Mutations in a minibinder against a pyridoxamine 5'-phosphate oxidase family protein from an unclassified Microbacterium

Target sequence: MIEVLGEEECLARLATSTVGRIGHVEDGRVEIIPVNYRIDGRDLYLRTREDGILSGLPDEPDIAFEVDHIEGLEGSGWSVLLGGRVERLEPGEGQSIDAAAHVRPWAGGERTLWFRFVIERISGRSVRRSNA

Starting binder: SQEEKKERVRILLRDAKRIFRSRFDDYKELRDNADSDKAPLYDKVADNAESAIDSLKSIEKRLDELDADEVLKLAAERLSKFNDKMADVQDEL

In silico complex, binder last:
Amino acid sequence: MIEVLGEEECLARLATSTVGRIGHVEDGRVEIIPVNYRIDGRDLYLRTREDGILSGLPDEPDIAFEVDHIEGLEGSGWSVLLGGRVERLEPGEGQSIDAAAHVRPWAGGERTLWFRFVIERISGRSVRRSNA
Amino acid sequence: SQEEKKERVRILLRDAKRIFRSRFDDYKELRDNADSDKAPLYDKVADNAESAIDSLKSIEKRLDELDADEVLKLAAERLSKFNDKMADVQDEL
């Protein structure tokens, strides 16, 4: 059974995880990059290295973000897909926002960039086995 | 219908509790293998996961008196706070 999730269901499921995947187009190719995130209401925050491959996200007009969870033995799970754009936060701004301050970067590094994902589209699905 | 929405919330809450139960089990395993100075930190994160599960159970009972969307918002808020606590402990590890 496949069910389409409402917006509030999507946001609640996003709150159960802290790792997702950025999807974007770079040089005509689709790239999918795992990232740590935090969500608070509709506010989604990311951090990345200043010299990392995601530093250019604010220049891109259409970014995807995806989170899922799978119960492999039961064959059930859910996914949430976000579409939108990314805004760069100033370092002081990121540290003053509680949820943003709790995002931990991939691998260490002193120089990091703080991002807010501006949600423009949200969709989700859940799958359940009928006899599970 | 509101009853269909509430049933979907119960399923969502069950899924969330399973996720946090799996994390609790993982943290207990890490604790069993940790140095004496790190074991209390792993116990703290396991206790936080158990607290989140207990909170979700209490929030599920609110479906008797609240709309499905209201309960979803309460659950999301509690889970967000739990994830904040987890990040703090990761800094100590």
């Amino acid at each position: 059974m496949i069910e389409v999730l409402g917006e509030e269901e999507c946001l609640a499921r996003l709150a159960t995880s802290t790792v997702g995947r950025i999807g974007h187009v770079e040089d005509g190719r689709v790239e999918i990059i795992p990232v740590n995130y935090r969500i608070d209401g509709r506010d989604l925050y990311l951090r990345t290295r200043e010299d990392g491959i995601l530093s250019g996200l604010p220049d891109e007009p259409d970014i995807a973000f995806e989170v899922d969870h799978i119960e492999g033995l039961e064959g059930s799970g859910w996914s949430v897909l976000l579409g939108g754009r990314v805004e760069r936060l100033e370092p002081g701004e990121g540290q003053s926002i509680d949820a943003a301050a709790h995002v931990r970067p991939w691998a260490g590094g002193e120089r990091t960039l703080w991002f807010r994902f501006v949600i423009e589209r949200i969709s989700g699905r859940s799958v359940r086995r009928s006899n599970a | 219908s509101q009853e269909e929405k509430k049933e979907r919330v119960r399923i969502l809450l069950r899924d969330a509790k399973r996720i946090f139960r799996s994390r609790f089990d993982d943290y207990k395993e890490l604790r069993d293998n940790a140095d004496s100075d790190k074991a209390p930190l792993y116990d703290k994160v396991a206790d936080n996961a158990e607290s989140a599960i207990d909170s979700l159970k209490s929030i599920e009972k609110r479906l008797d008196e609240l709309d499905a969307d209201e309960v979803l918002k309460l659950a999301a808020e509690r889970l967000s706070k739990f994830n904040d606590k987890m990040a703090d402990v990761q800094d100590e590890l």

All structures and effects described here were computed, and stand as plausible but untested predictions.

With serine in place of Arg8 and glutamine in place of Arg18, both in the binder's first helix, predicted binding was greatly reduced. Arg8 had formed salt bridges with target Glu3 and Glu9 and a hydrogen bond to the Val4 backbone, while Arg18 had paired with target Glu74. The variant could not be placed reliably, perhaps because neutral side chains left these acids without partners.

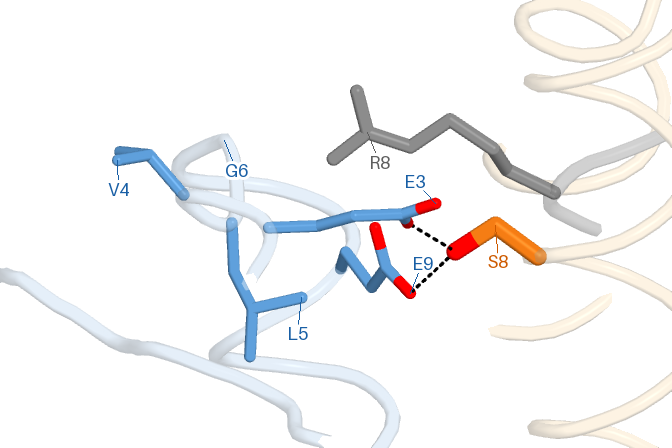
Serine (orange) in place of Arg8 (gray), with target Glu3, Val4 and Glu9 (blue). In every panel, a dashed line is a polar contact in that particular model; only those that persist from model to model count as bonds in the text.

With histidine in place of Asn83 and tyrosine in place of Gln90, in the third helix, the modeled association seemed to deteriorate sharply. Asn83 had hydrogen-bonded to the backbone of target Ala15 and rested against Thr18, whereas Gln90 had only grazed Arg104. No dependable binding arrangement emerged, and the two effects could not be separated.

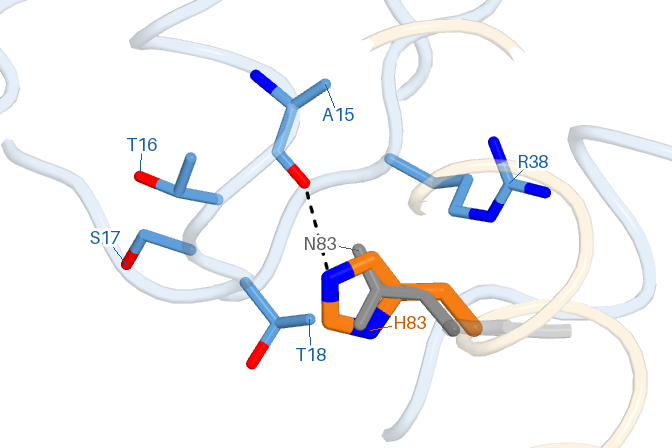
Histidine in place of Asn83, with target Ala15, Thr18 and Arg38.

When phenylalanine was modeled in place of Leu12, the complex was stabilized. The leucine had lain against target Glu9, Ala12 and Arg13; the ring gave up Glu9 and reached Thr16, probably covering this helical surface more fully. This variant became the incumbent, the best design so far and the basis for further mutations.

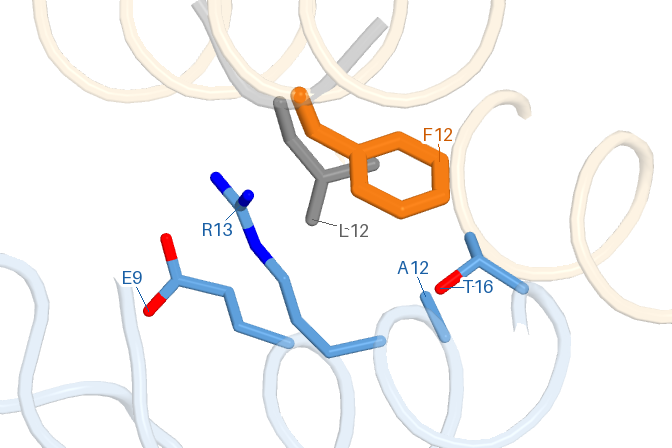
Phenylalanine in place of Leu12, with target Glu9, Ala12, Arg13 and Thr16.

Incorporating threonine in place of Asp15 and glutamine in place of Lys81 was predicted to reduce affinity severely. Asp15 had formed a salt bridge with target Arg13, but the uncharged threonine merely brushed His69, Glu71 and Trp78. Neither residue at position 81 made lasting contact, so the lost ion pair was the likelier cause.

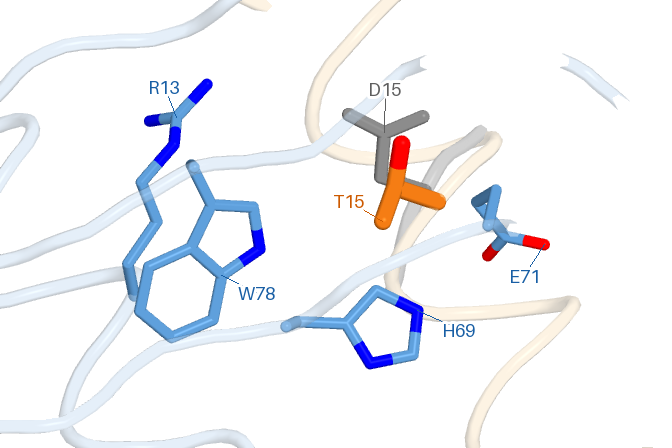
Threonine in place of Asp15, with target Arg13, His69, Glu71 and Trp78.

With arginine in place of Lys73, the modeled complex seemed about as tightly bound. Both side chains lay against target Glu8, and arginine added a salt bridge to it. Exposed ion pairs often barely repay the cost of displacing water, which may explain why the incumbent stood.

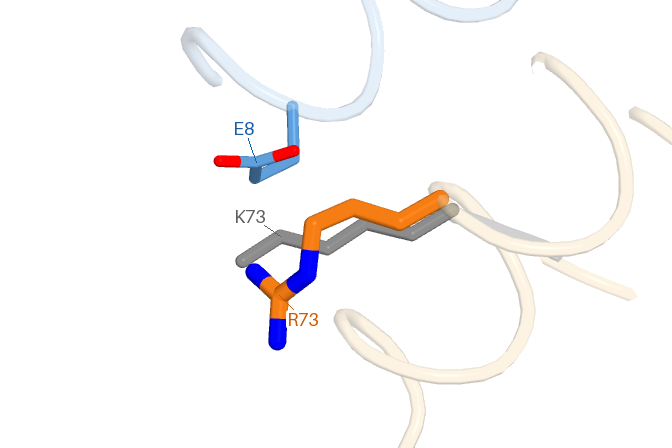
Arginine in place of Lys73, with target Glu8.

With serine in place of Arg23, predicted binding was much weaker. The long arginine had reached the backbone of target Thr16 with a hydrogen bond, whereas serine made no persistent contact. Binder Asp15 also lost target Arg13, and binder Ile19 left His69, suggesting that Arg23 steadied this stretch of the first helix.

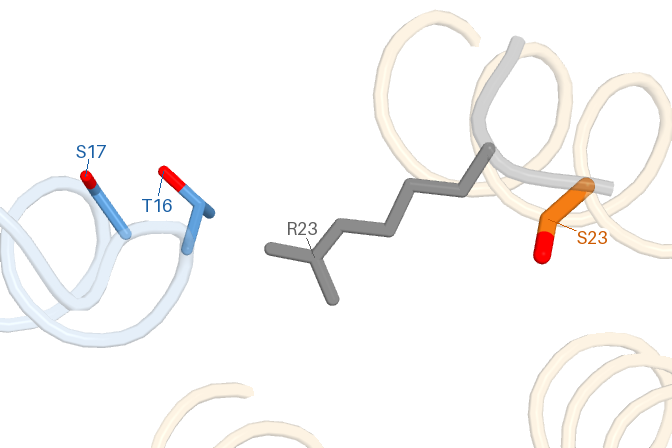
Serine in place of Arg23, with target Thr16 and Ser17.

With phenylalanine in place of Arg8 and tyrosine in place of Phe12, the predicted association seemed to deteriorate. Phe8 exchanged polar bonds to target Val4 and Glu9 for packing against Leu5, Glu9 and Arg13. Tyr12 kept the old ring's contacts and added a hydrogen bond to the target's Ala12 backbone, but binder Arg23 lost its bond to Thr16. Either mutation could have been responsible.

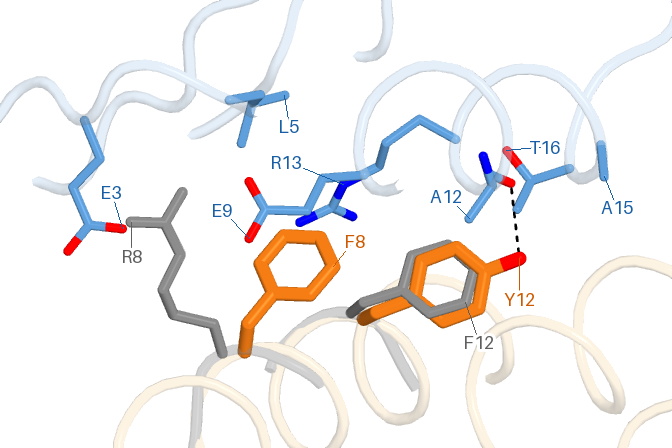
Phenylalanine in place of Arg8 and tyrosine in place of Phe12, with target Leu5, Glu9, Ala12, Arg13 and Thr16.

When tryptophan was modeled in place of Phe12, the complex was strongly destabilized. The indole still touched target Ala12, Arg13 and Thr16, but binder Asp15 lost its salt bridge to Arg13. The site apparently rewarded growth from leucine to phenylalanine, while a double ring may have crowded the neighboring ion pair.

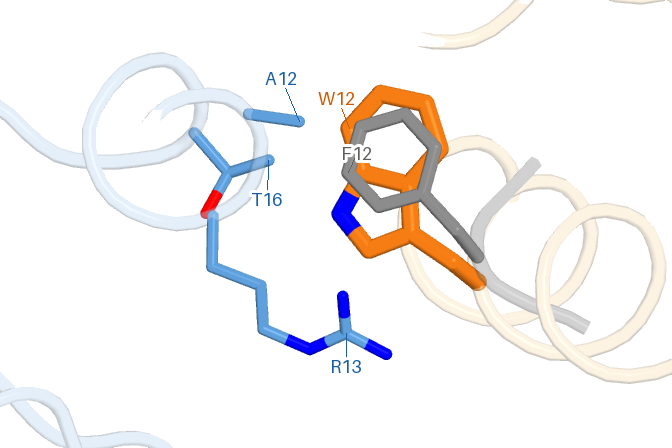
Tryptophan in place of Phe12, with target Ala12, Arg13 and Thr16.

Incorporating alanine in place of Leu79 was not predicted to alter affinity appreciably. Leucine had rested on target Ala15, and alanine touched Thr16 instead. A large hydrophobic side chain seemed dispensable here, though the incumbent kept its leucine.

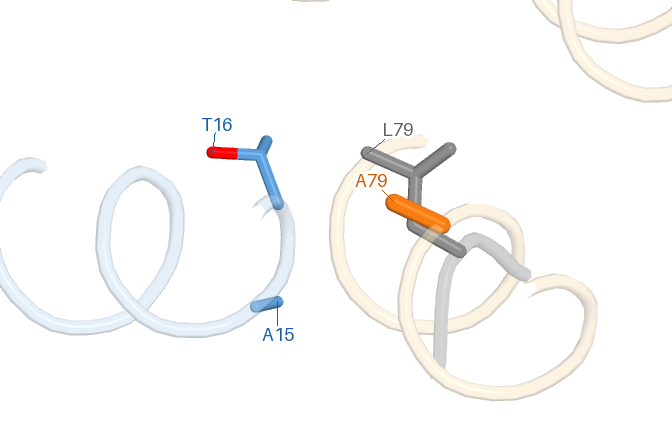
Alanine in place of Leu79, with target Ala15 and Thr16.

With threonine in place of Ser80 and asparagine in place of Asp84, the modeled complex seemed more tightly bound. Threonine preserved the serine's hydrogen bond to the backbone of target Ile39. Asparagine stayed against target His102 and replaced a salt bridge to Arg38 with a hydrogen bond. Removing the charge may have eased repulsion from nearby target Asp98, although neither mutation was tested alone. Both entered the incumbent.

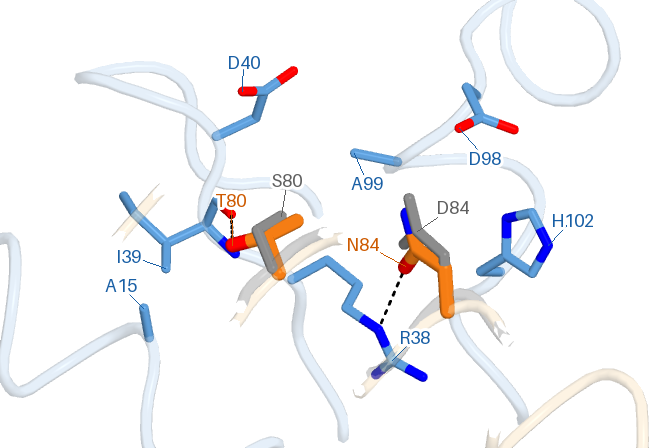
Threonine in place of Ser80 and asparagine in place of Asp84, with target Arg38, Ile39, Asp98 and His102.

With arginine in place of Lys73 and glutamate in place of Asn83, predicted binding fell steeply. Arg73 again paired with target Glu8, and its earlier neutrality pointed to position 83 as the cause. Glutamate remained near target Thr18 and Arg38 but lost the hydrogen bond to the Ala15 backbone; unlike an amide, a carboxylate has no hydrogen to donate to a carbonyl.

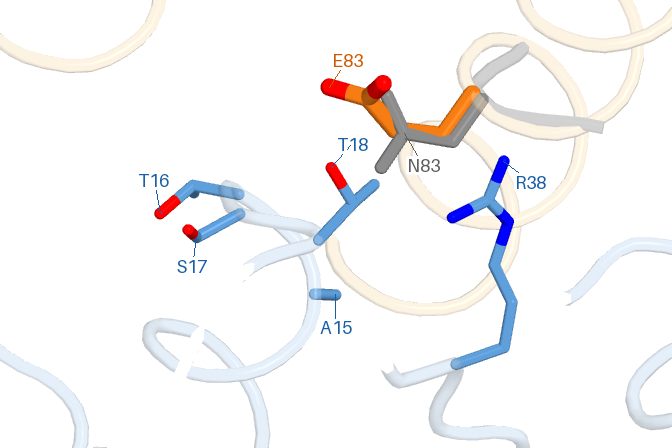
Glutamate in place of Asn83, with target Ala15, Thr18 and Arg38.

With phenylalanine in place of Asn83, the modeled association seemed to worsen greatly. The ring lay on target Thr16 and Thr18 but could not supply the hydrogen bond to Ala15. Binder Asp15 and Arg23 also lost their bonds to Arg13 and Thr16. With the histidine and glutamate variants, this suggested that the site required both asparagine's compact shape and its hydrogen-bond donor.

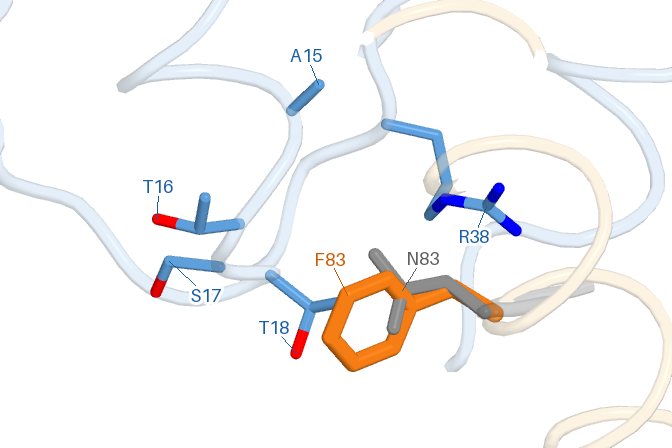
Phenylalanine in place of Asn83, with target Ala15, Thr16 and Thr18.

When arginine in place of Lys5 and tyrosine in place of Leu72 were modeled, the complex was essentially unaffected. Position 5 stayed clear of the target. Tyrosine kept the leucine's contacts with target Glu8, Glu9 and Ala12 and added a hydrogen bond to Glu9, while binder Phe12 slipped off Thr16. Neither mutation was retained.

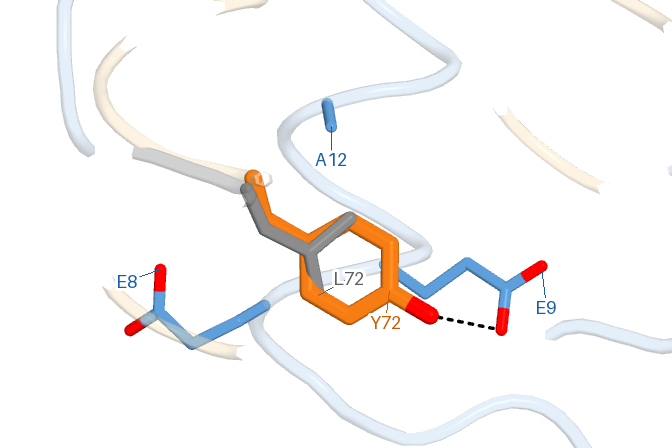
Tyrosine in place of Leu72, with target Glu8, Glu9 and Ala12.

Incorporating only tyrosine in place of Leu72 was predicted to leave affinity about the same. The bond to target Glu9 reappeared, and binder Phe12 again lost Thr16. Gain and loss may have canceled, and Arg5 had evidently mattered little. The incumbent was unchanged.

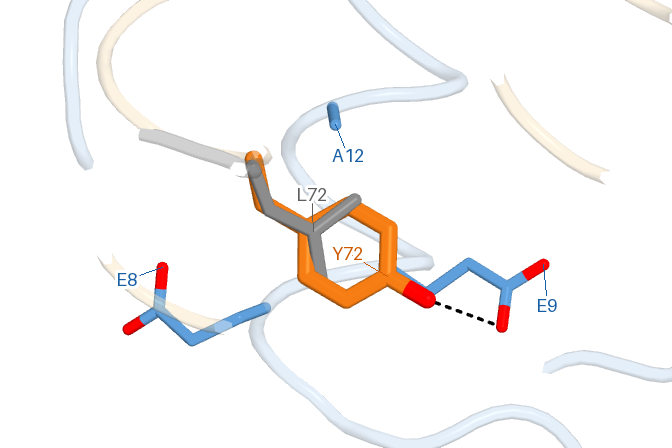
Tyrosine alone in place of Leu72, with target Glu8, Glu9 and Ala12.

With tryptophans in place of Ala76 and Ala87, the modeled complex seemed more loosely bound. Trp76 extended the alanine's contact with target Ala12 to Leu11 and Gly41. Trp87 lay across Thr18, Arg38, His102 and Arg104, a surface the alanine had scarcely reached. Yet binder Asp15 lost its salt bridge to Arg13, so the added bulk may have shifted the binder.

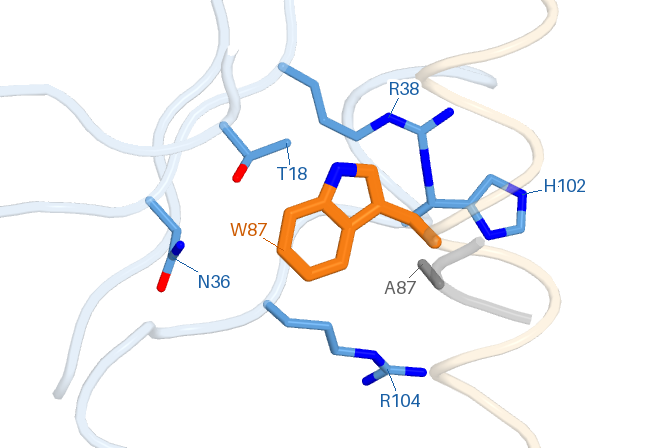
Tryptophan in place of Ala87, with target Thr18, Arg38, His102 and Arg104.

With lysine in place of Arg18 and glycine in place of Asp64, predicted binding was roughly maintained. Lysine preserved the salt bridge to target Glu74, giving up both a contact with Glu71 and an unfavorable closeness to Arg128. Either cation seemed to serve. Position 64, in the second helix, lay away from the target, and neither mutation was adopted.

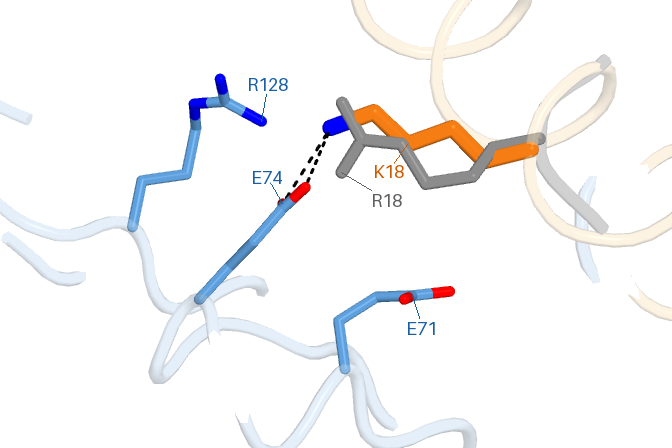
Lysine in place of Arg18, with target Glu71, Glu74 and Arg128.

The best design overall carried Phe12, Thr80 and Asn84, and was predicted to bind far better than the starting binder, with a confidently modeled interface.

Final binder: SQEEKKERVRIFLRDAKRIFRSRFDDYKELRDNADSDKAPLYDKVADNAESAIDSLKSIEKRLDELDADEVLKLAAERLTKFNNKMADVQDEL

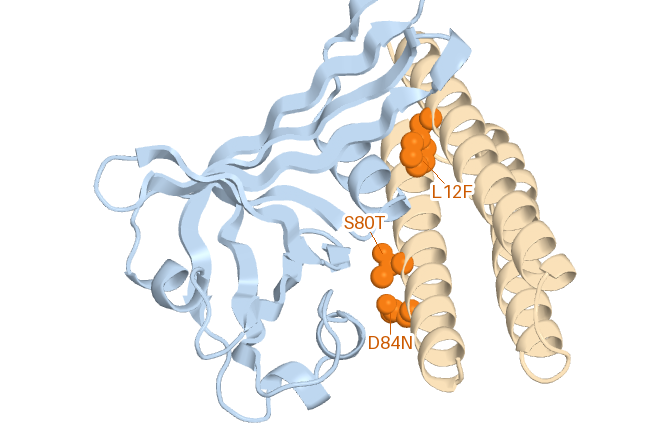
The whole final complex, with the target pale blue, the binder pale orange and the mutated side chains as orange spheres.

On the binder's first helix, the predictions favored phenylalanine at position 12 against target Ala12, Arg13 and Thr16, aspartate at 15 paired with Arg13, and arginine at 23 reaching the Thr16 backbone. Less certainly, they favored positive charges at 8 and 18, facing target Glu9 and Glu74. On the third helix, they favored asparagine at 83, bonded to the target's Ala15 backbone, and the neutral polar pair Thr80 and Asn84 beside target Ile39, Arg38 and His102. Binder positions 72, 73 and 79 tolerated the substitutions tried. The predictions disfavored tryptophan at 12 or at 76 and 87 together, larger or charged residues at 83, and mutations that parted binder Asp15 from target Arg13.